The target, a DUF5655 domain-containing protein: MSEELSDFFALPPFKADEALVKLRRDLRELKPLAEKGTGELVRFEWKGLPVIELSLQAGDKPALAVSLAKKPSQRPDWLKQTLSSSADVRKWLDELKRSLKRWDDED

The starting antibody Fv, with heavy (HC) and light (LC) variable domains: VH: EVQLVESGGGLVQPGRSLRLSCAASGFTFGDYSMHWVRQVPGKGLEWVSGINEFSDYTGYVKSVKGRFTISRDNAKNSLYLQMNSLRAEDTALYYCVKIDFWAVRDDDFGSWGQGTLVTVSS VL: DIQMTQSPSTLSASVGDRVTITCRASQSDYSGVAWYQQKPGKAPKFLIYKDSDLQRGTPSRFSGSGDGTEFSLTISSLQPDDFATYYCLEDGESYLTFGQGTKVEIK

Structure prediction before any mutation:
């Protein structure tokens, strides 16, 4: 029973580099976001204003370093997080979608 | 339009093998994880196997582990299930299922194919 | 053993009724619950994911909720097209766990 549950709940290891590839693909399709730059720091703009920064976290642990603007501006206040699981990314995406809706409503 | 079309089912004797295929169209196949889910007619569904878009993770329900192999060919937009050492309890309608765990694009969690019937009988 | 237990097994209702189907996880999950609909001889169709998010194309009369162990699907005003079997599912990234189903029949 417990061994079967352990196997059943054994999630694949989080591969931050693959998650970044997938996240970039998802964000490119999420209007009106536009990807900017091609370096290690991945950036997205909302209507010309910086709102997202993504990078692989330095070090041995597989993680994404993500920043989300509290609101769009030329120099926004950033909400910074470290994402270490696919579930962490899912929660961050929920916050992003709420932000996009809020920004669209206020615009 | 998302389409998932399964094929390769049939009537086989216990101990034999079948290979199921799922042809995908209407979306970027390489962006999504894919699953096989089976259903005994008139019953509920059972997850059988899954594979991520990078093909570096695969999973199987305990009853098929070691007998079934999931694979994909992203260049051909195709998902496969190699089923070896088939048993009577493997008799079911097998569905190809597209799932996006993050489901951020277009409010689209996933889609199902129409199923292909596998009957394992003496 | 991880199980999703639905109730009721069968529900008789009339067009226009408000119906609620519940699903209980044997343990708390971190992923979320999805709901799908299936009619005889037809492929299943996702309705709800992440407890309460509508799948593209799901009519607004469908809603979902959950508290981590108890989950519900509600149809606010039953339509003729809604007579079907409904299943809950835990959406683990590397596996799926299905409920046994609830058949909604015409009264």
């Amino acid at each position: 029973m417990s061994e079967e549950l352990s196997d059943f709940f054994a999630l694949p290891p989080f591969k931050a580099d693959e998650a970044l590839v997938k996240l970039r693909r998802d964000l490119r399709e999420l209007k009106p976001l536009a990807e900017k730059g091609t370096g290690e720091l991945v950036r997205f703009e909302w209507k010309g204003l910086p709102v997202i920064e993504l990078s692989l976290q330095a070090g041995d642990k597989p993680a994404l370093a993500v920043s989300l603007a509290k609101k769009p501006s030329q120099r926004p206040d950033w909400l910074k997080q470290t994402l270490s699981s696919s579930a962490d990314v899912r929660k961050w995406l929920d916050e992003l979608k709420r932000s996009l809706k809020r920004w669209d409503d206020e615009d | 339009e998302v389409q998932l079309v399964e094929s390769g089912g049939g009537l086989v004797q216990p101990g034999r093998s079948l290979r199921l295929s799922c042809a995908a169209s209407g979306f970027t196949f390489g962006d999504y994880s894919m699953h096989w889910v089976r259903q005994v007619p008139g019953k509920g569904l059972e997850w059988v196997s899954g594979i991520n878009e990078f093909s570096d993770y695969t999973g199987y329900v305990k009853s098929v582990k070691g007998r079934f192999t999931i694979s994909r060919d992203n260049a051909k937009n195709s998902l496969y299930l190699q089923m070896n050492s088939l048993r009577a309890e493997d008799t079911a309608l097998y569905y190809c299922v597209k799932i996006d765990f993050w489901a951020v694009r277009d409010d689209d969690f996933g889609s199902w194919g129409q199923g292909t019937l596998v009957t394992v009988s003496s | 053993d991880i199980q999703m237990t639905q109730s009721p097994s069968t529900l008789s209702a009339s067009v226009g009724d408000r119906v609620t189907i519940t699903c209980r996880a044997s343990q708390s999950d971190y992923s979320g619950v999805a709901w799908y609909q299936q009619k005889p001889g037809k492929a299943p169709k996702f309705l709800i994911y992440k407890d309460s998010d509508l799948q593209r194309g799901t009519p607004s009369r469908f809603s979902g909720s959950g508290d981590g162990t108890e989950f519900s699907l509600t149809i606010s005003s039953l339509q003729p097209d809604d007579f079907a079997t409904y299943y809950c599912l835990e959406d683990g990234e590397s596996y799926l766990t299905f409920g046994q189903g609830t058949k909604v029949e015409i009264k």

Residues are numbered sequentially along each chain, and those without an HC or LC label are the target's. All structures and binding changes here are a model's predictions, not measurements.

The site spans two helical stretches, E18 to E29 and S86 to K97, and a loop running from L11 to K15. Both helices mix hydrophobic side chains with charged ones. At the start, HC W102 in CDR-H3 lies between them, against A19, K22, L23, V89, R90 and L93, while CDR-H2 reaches the loop and the light chain meets R90 and D94. Each mutant is compared with the parent sequence, meaning the best design so far.

What is the effect of LC G32K, Y49R and D91A on binding? It is predicted to be very unfavourable. In the parent, LC D91 in CDR-L3 forms a salt bridge with R90, LC G32 in CDR-L1 only grazes that arginine, and framework LC Y49 has no steady contact. The mutant cannot be placed reliably on the target. Removing R90's acidic partner while adding positive charge is a plausible cause.

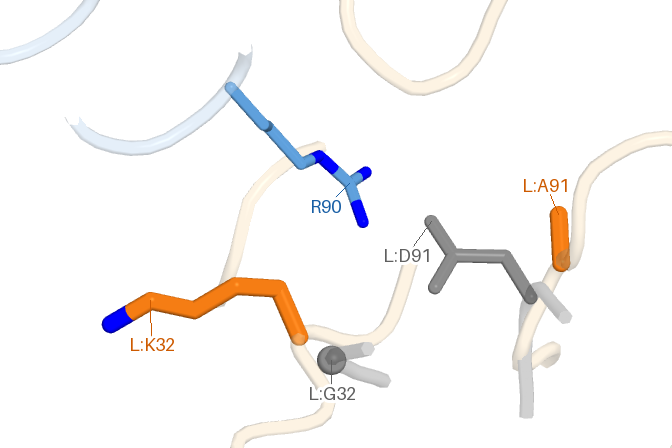
LC G32K and D91A near R90, overlaid on the parent's pose, with old side chains gray, new ones orange and target residues blue. Only one of the repeated predictions is pictured each time, with dashes for its possible hydrogen bonds; the discussion ignores those that don't recur across predictions.

Are HC F54N, D100S and F101Y likely to improve, impair or maintain binding? The prediction is a severe impairment. HC F54 in CDR-H2 rests on E18 and V21 in the parent. In CDR-H3, HC D100 sits near the like-charged D26, and HC F101 lies against S86 and R90. The mutant has no dependable pose, so it is only an inference that the small, polar asparagine fails to replace the ring at HC 54.

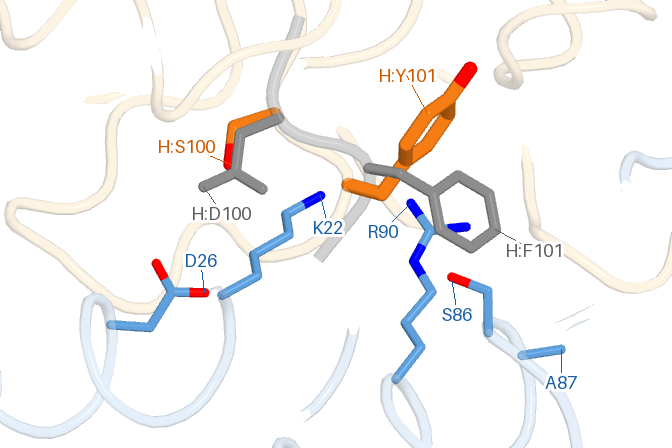
HC F101Y and D100S overlaid on the parent's pose, with K22, D26, S86, A87 and R90.

True or false: a mutant with HC E53D and W102Y binds about as well as the parent? False; it is predicted to bind far worse. HC E53 in CDR-H2 forms a salt bridge with K22, and HC W102 both fills the space between the helices and hydrogen-bonds to S86. The model finds no clear placement for the mutant. Both swaps look conservative, but aspartate has less reach, and tyrosine lacks the indole's breadth and its NH.

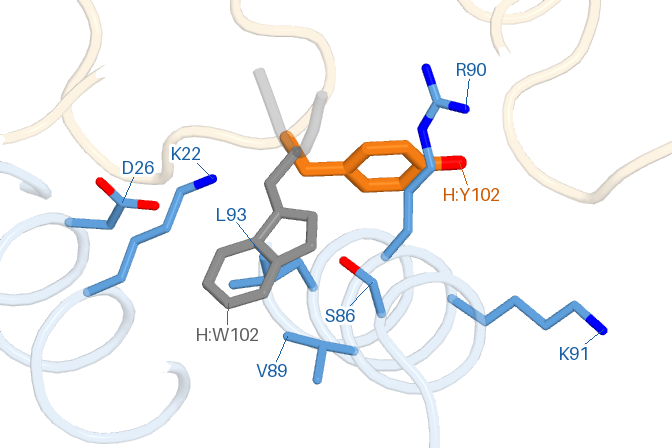
HC W102Y overlaid on the parent's pose, among residues including K22, S86, V89, R90 and L93.

Suppose HC G30D, HC R105Y and LC T97W are present: is this a poorer binder? Yes, a much poorer one in the prediction. HC Y105 in CDR-H3 still touches E29 but loses the arginine's salt bridge with D26. HC D30 in CDR-H1 makes no steady contact, and HC D31 now lies near D26, acid against acid. LC W97 in CDR-L3 gains packing on F8 and F9, which apparently cannot offset leaving D26 without its partner.

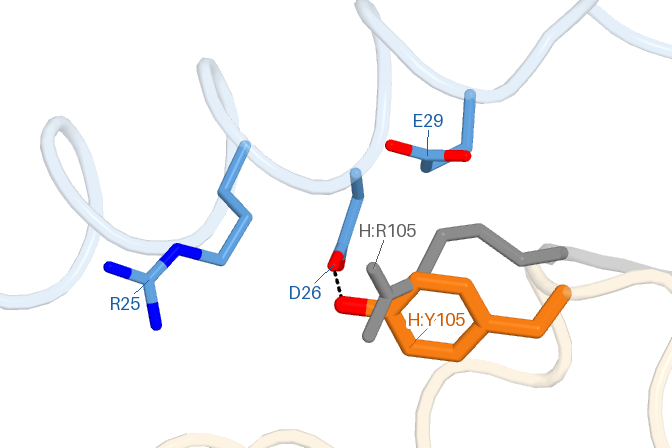
HC R105Y beside R25, D26 and E29.

How do HC F101Y and LC S94Y alter the interaction? It is predicted to be enhanced. HC Y101 keeps the packing on S86 and R90 and the backbone hydrogen bond to R90. In CDR-L3, LC Y94 covers both L11 and P12, where serine reached only P12. A broader ring on this hydrophobic loop is the likelier source of the gain, though the swaps are not separated. Both enter the parent sequence.

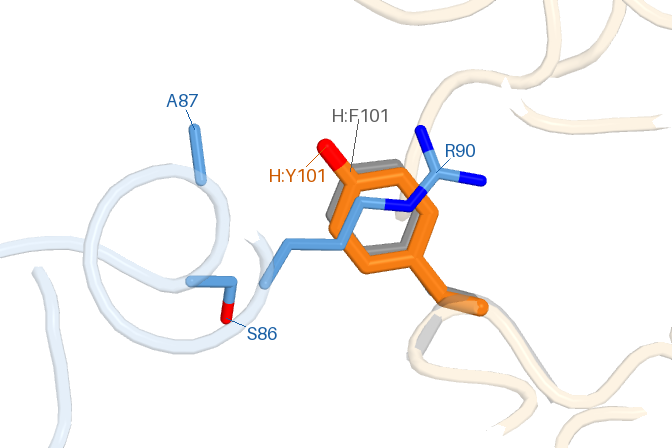
HC F101Y beside S86, A87 and R90.

Is complex formation favoured or disfavoured by HC N52L, LC G32R and LC Y95R? The model has it favoured. LC R32 lies along R90 despite their shared charge and reaches D94 for a salt bridge that glycine could not make. HC L52 in CDR-H2 has no steady contact, and LC R95 in CDR-L3 gives up the tyrosine's contact with L11. The pose also shifts: HC F54 gains F14, and HC E53 exchanges its K22 salt bridge for a hydrogen bond to S86. Either the new bridge or the new seating could explain the gain. All three swaps are carried forward.

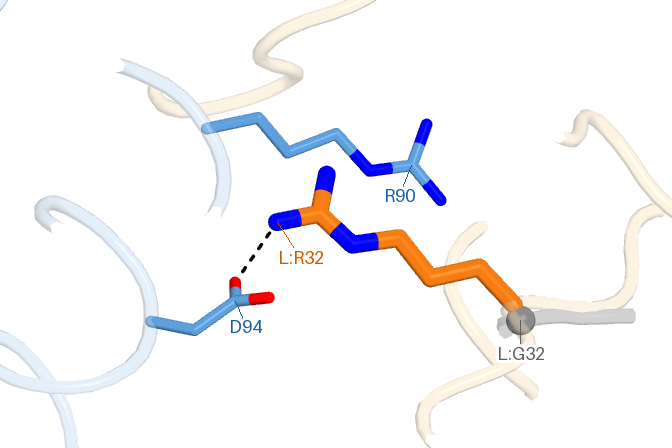
LC G32R with R90 and D94, the old binder overlaid on the new pose.

What do HC W102V and LC R32E do to binding? Binding is predicted to suffer greatly. No reliable pose emerges. Valine is probably too small to span the two helices as tryptophan does, and glutamate at LC 32, though it might suit R90, would repel the arginine's former partner, D94.

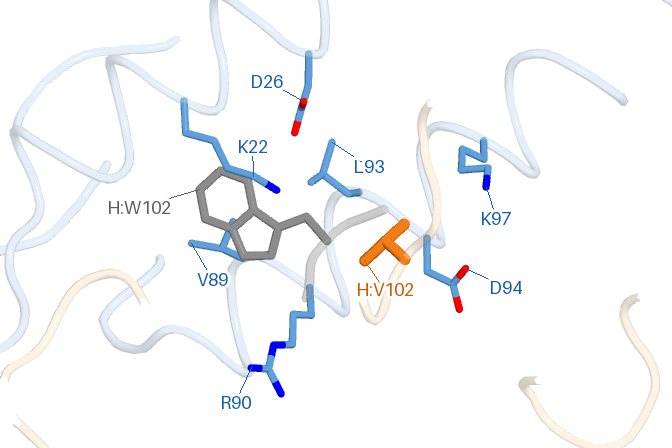
HC W102V with nearby residues including K22, V89, R90 and L93.

Would you expect HC S55V, D106A and F109Y to improve, impair or maintain binding? They likely improve it, according to the model. In CDR-H2, serine only brushed P12 and P13, whereas HC V55 packs against P12, a good nonpolar match. HC D56 also settles on P12 as HC Y57 leaves it. The two CDR-H3 positions have no steady target contact before or after, so any contribution from them is presumably indirect. The parent sequence takes all three.

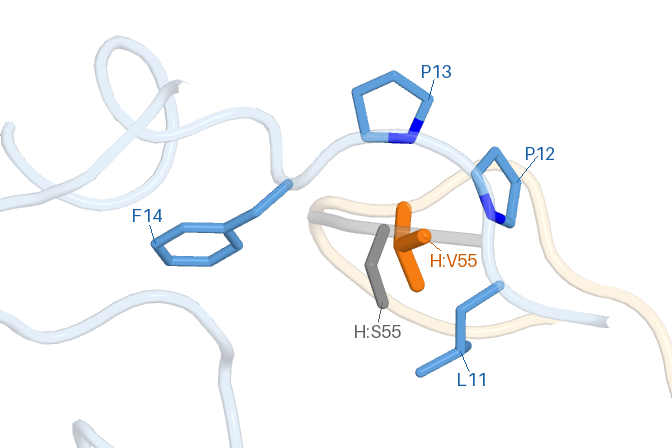
HC S55V beside L11, P12, P13 and F14.

Is it true that the mutant with HC D31R, LC K50Y and LC Y94L binds about as well as the parent? No; its predicted binding is far worse. HC D31 in CDR-H1 touched K22 and paired with R25, while arginine, probably repelled by both, makes no steady contact. LC L94 loses L11. LC Y50 in CDR-L2 removes a lysine from near K97 but only skims R90. The pose shifts, and HC Y101 loses its backbone hydrogen bond to R90.

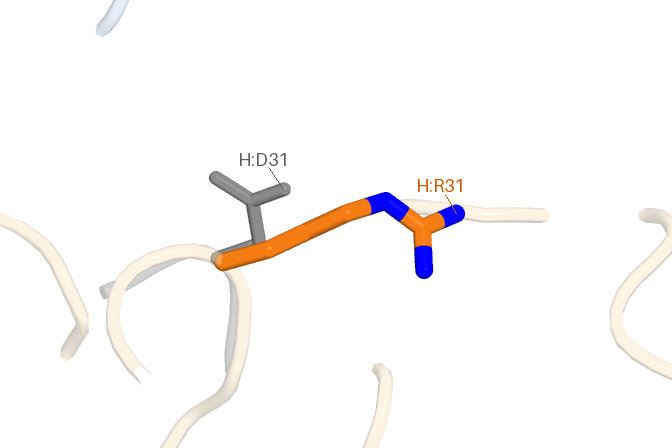
HC D31R, the old binder overlaid on the new pose, with no target residue close enough to draw.

If HC D31G, Y32N and W102K are present, does the antibody become a poorer binder? Yes, far poorer by prediction. In the parent, HC D31 pairs with R25, and both it and HC Y32 in CDR-H1 lean on K22. The mutant has no settled pose. It strips away those side chains, and a lysine at HC 102 would put a charge among L23, V89 and L93, which is likely costly.

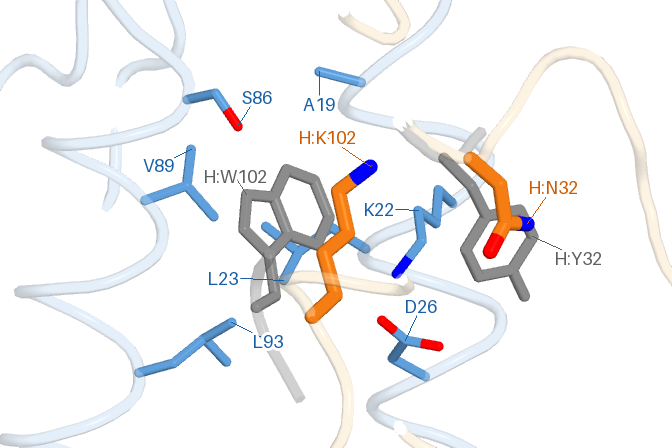
HC W102K and Y32N overlaid on the parent's pose, with residues including K22, L23, V89 and L93.

How does the interaction change with HC D56S and D100W? It is sharply diminished in the model. HC D56 packed on P12 and formed a salt bridge with K15; serine keeps only a hydrogen bond to K15. HC D100, although close to D26, paired with K22 in the parent, and tryptophan hardly reaches either. The pose shifts as well. These two lysines seem to prefer acidic partners.

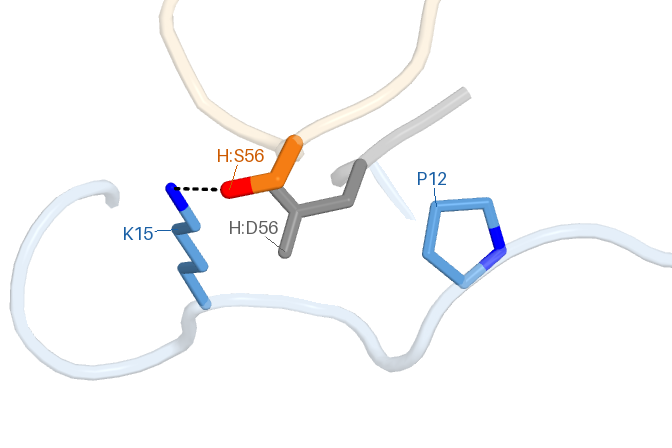
HC D56S beside P12 and K15.

Do HC D56I and R105K favour or disfavour complex formation? They are predicted to disfavour it. HC I56 loses the K15 salt bridge and makes only glancing contact with the loop. HC K105 keeps the positive charge, yet loses the bridge to D26 and most of the contact with E29. Arginine's longer reach and broad guanidinium group may matter here as well as its charge.

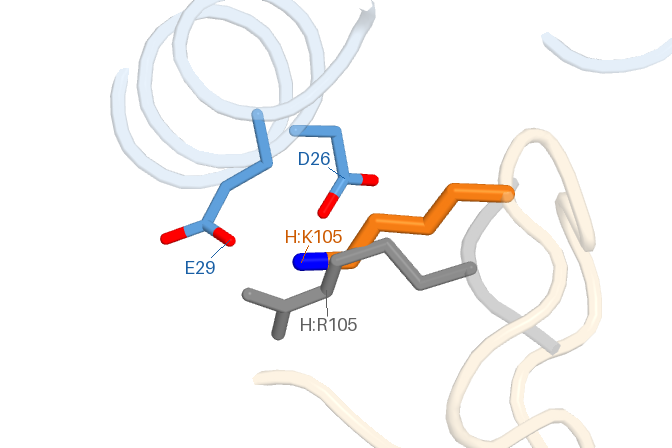
HC R105K beside D26 and E29.

How would you characterise the effect of HC F54I, HC Y101H and LC Y94K? It is strongly unfavourable for predicted binding. HC I54 still meets F14, E18, A19 and K22, but the backbone-to-backbone hydrogen bond with K15 is gone. HC H101 keeps its backbone bond to R90 and loses the packing on S86, A87 and R90. LC K94 scarcely reaches L11. New polar contacts to D94 and S86 appear elsewhere, but seem a poor exchange for the three original rings.

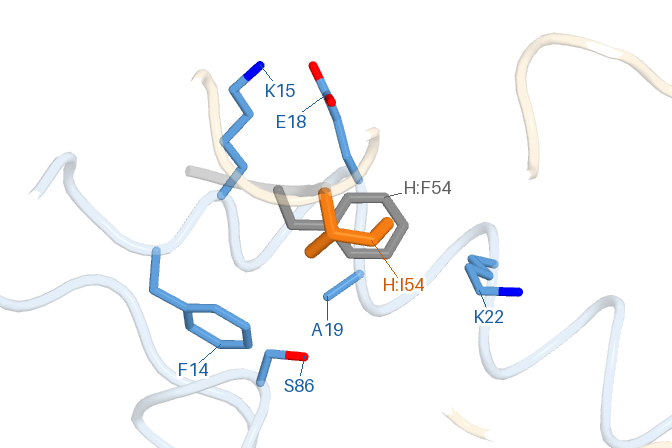
HC F54I with F14, K15, E18, A19, K22 and S86.

Is binding likely to be improved, impaired or maintained by HC D31W, HC W102M and LC E93Y? It is predicted to be impaired. HC M102 holds only V89 and L93, losing the first helix and the hydrogen bonds to S86. HC W31 trades its salt bridge for packing on V21, K22 and R25, while HC D108 takes over the pairing with R25. LC Y93 in CDR-L3 adds S86 to its contact with A87. These gains may soften the loss of the central tryptophan.

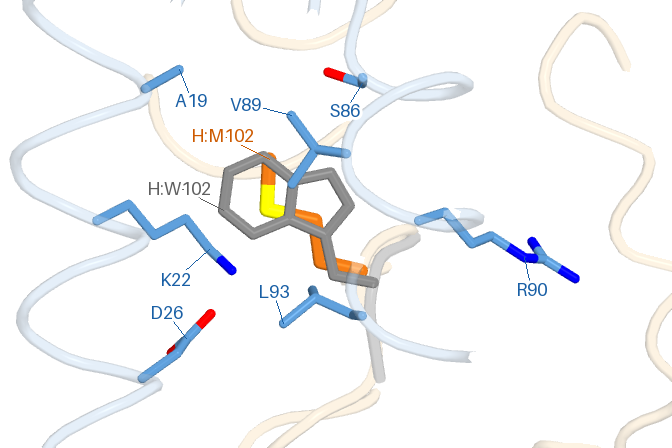
HC W102M among residues including A19, K22, S86, V89 and L93.

True or false: HC F54Y with Y101E leaves binding about equal to the parent's? False; the mutant is computed to bind far worse. HC Y54 preserves the phenylalanine's contacts. HC E101 gains a salt bridge with R90 but loses the packing on S86, A87 and R90 and the backbone hydrogen bond. This suggests that a ring serves HC 101 better than a complementary charge, though a cost from the added hydroxyl at HC 54 cannot be excluded.

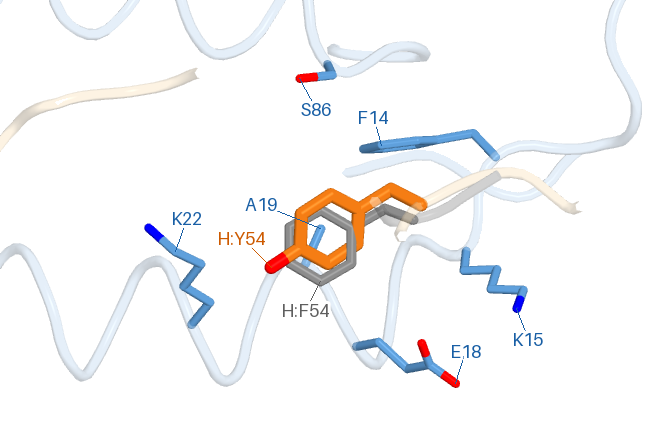
HC F54Y with F14, K15, E18, A19, K22 and S86.

Suppose the antibody carries HC E53P, Y101G and W102F: does it bind more poorly? Yes, much more poorly, the model predicts. HC P53 loses the hydrogen bond to S86, and the pose shifts. HC F102 leaves the tryptophan's pocket for K97 and L100, and the backbone of HC G101 bonds to K97 instead of R90. With one ring removed and the other reduced, CDR-H3 appears to lose its anchorage.

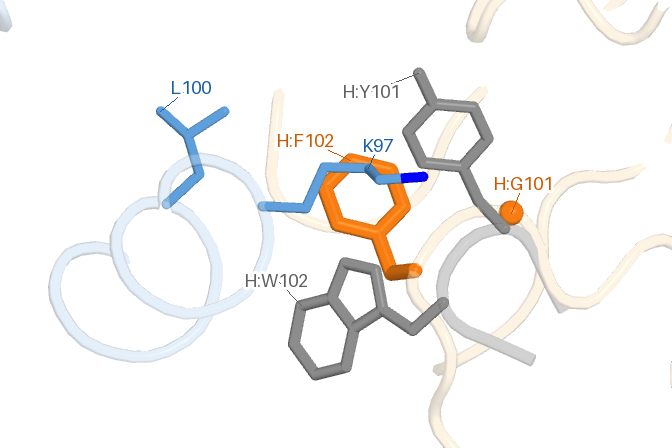
HC W102F and Y101G with K97 and L100, the old binder overlaid on the new pose.

How do HC Y32E, F54L and V104T affect the interaction? It is predicted to be greatly diminished. In the parent, HC Y32 rests on K22, HC F54 spans the loop and first helix, and HC V104 in CDR-H3 lies against D26, L30 and L93. The mutant cannot be placed with confidence. Losing two rings and setting a hydroxyl beside two leucines could each contribute.

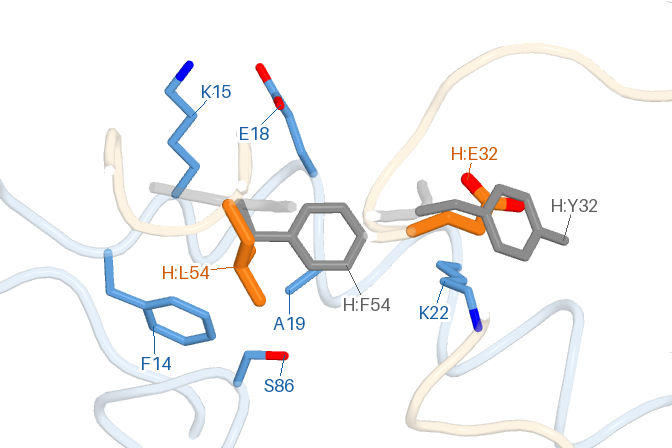
HC F54L and Y32E overlaid on the parent's pose, with residues including F14, E18, A19 and K22.

The best design overall carries HC N52L, S55V, F101Y, D106A and F109Y with LC G32R, S94Y and Y95R. It is predicted to bind far better than the start, with a confidently modelled interface.

Its sequence: VH: EVQLVESGGGLVQPGRSLRLSCAASGFTFGDYSMHWVRQVPGKGLEWVSGILEFVDYTGYVKSVKGRFTISRDNAKNSLYLQMNSLRAEDTALYYCVKIDYWAVRADDYGSWGQGTLVTVSS VL: DIQMTQSPSTLSASVGDRVTITCRASQSDYSRVAWYQQKPGKAPKFLIYKDSDLQRGTPSRFSGSGDGTEFSLTISSLQPDDFATYYCLEDGEYRLTFGQGTKVEIK

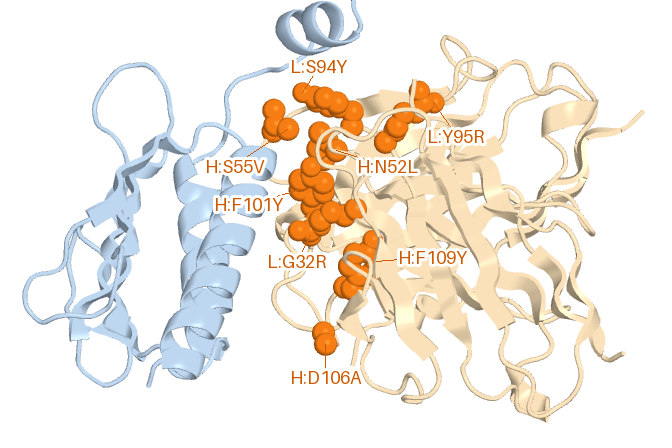
The final complex, target pale blue and binder pale orange, with side chains that differ from the start as orange spheres.

What does this target want from a binder? Because the swaps come in groups, the answer for any one position is an inference. The predictions favour tryptophan at HC 102, filling the space between the helices and hydrogen-bonding to S86. Around it they favour tyrosine or phenylalanine at HC 101 against R90, phenylalanine at HC 54 against F14 and the first helix, and tyrosine at HC 32 against K22. Valines at HC 55 and HC 104 and tyrosine at LC 94 cover the hydrophobic edges.

They also favour matched charges around that core: aspartates at HC 31, HC 56, HC 100 and LC 91 for R25, K15, K22 and R90, and arginines at HC 105 and LC 32 for D26 and D94. The changes to avoid, by these predictions, are replacing the central tryptophan, giving up the surrounding rings for small or charged side chains, and removing or reversing the paired charges. Even a conservative swap needs the reach and shape to keep the contact it inherits.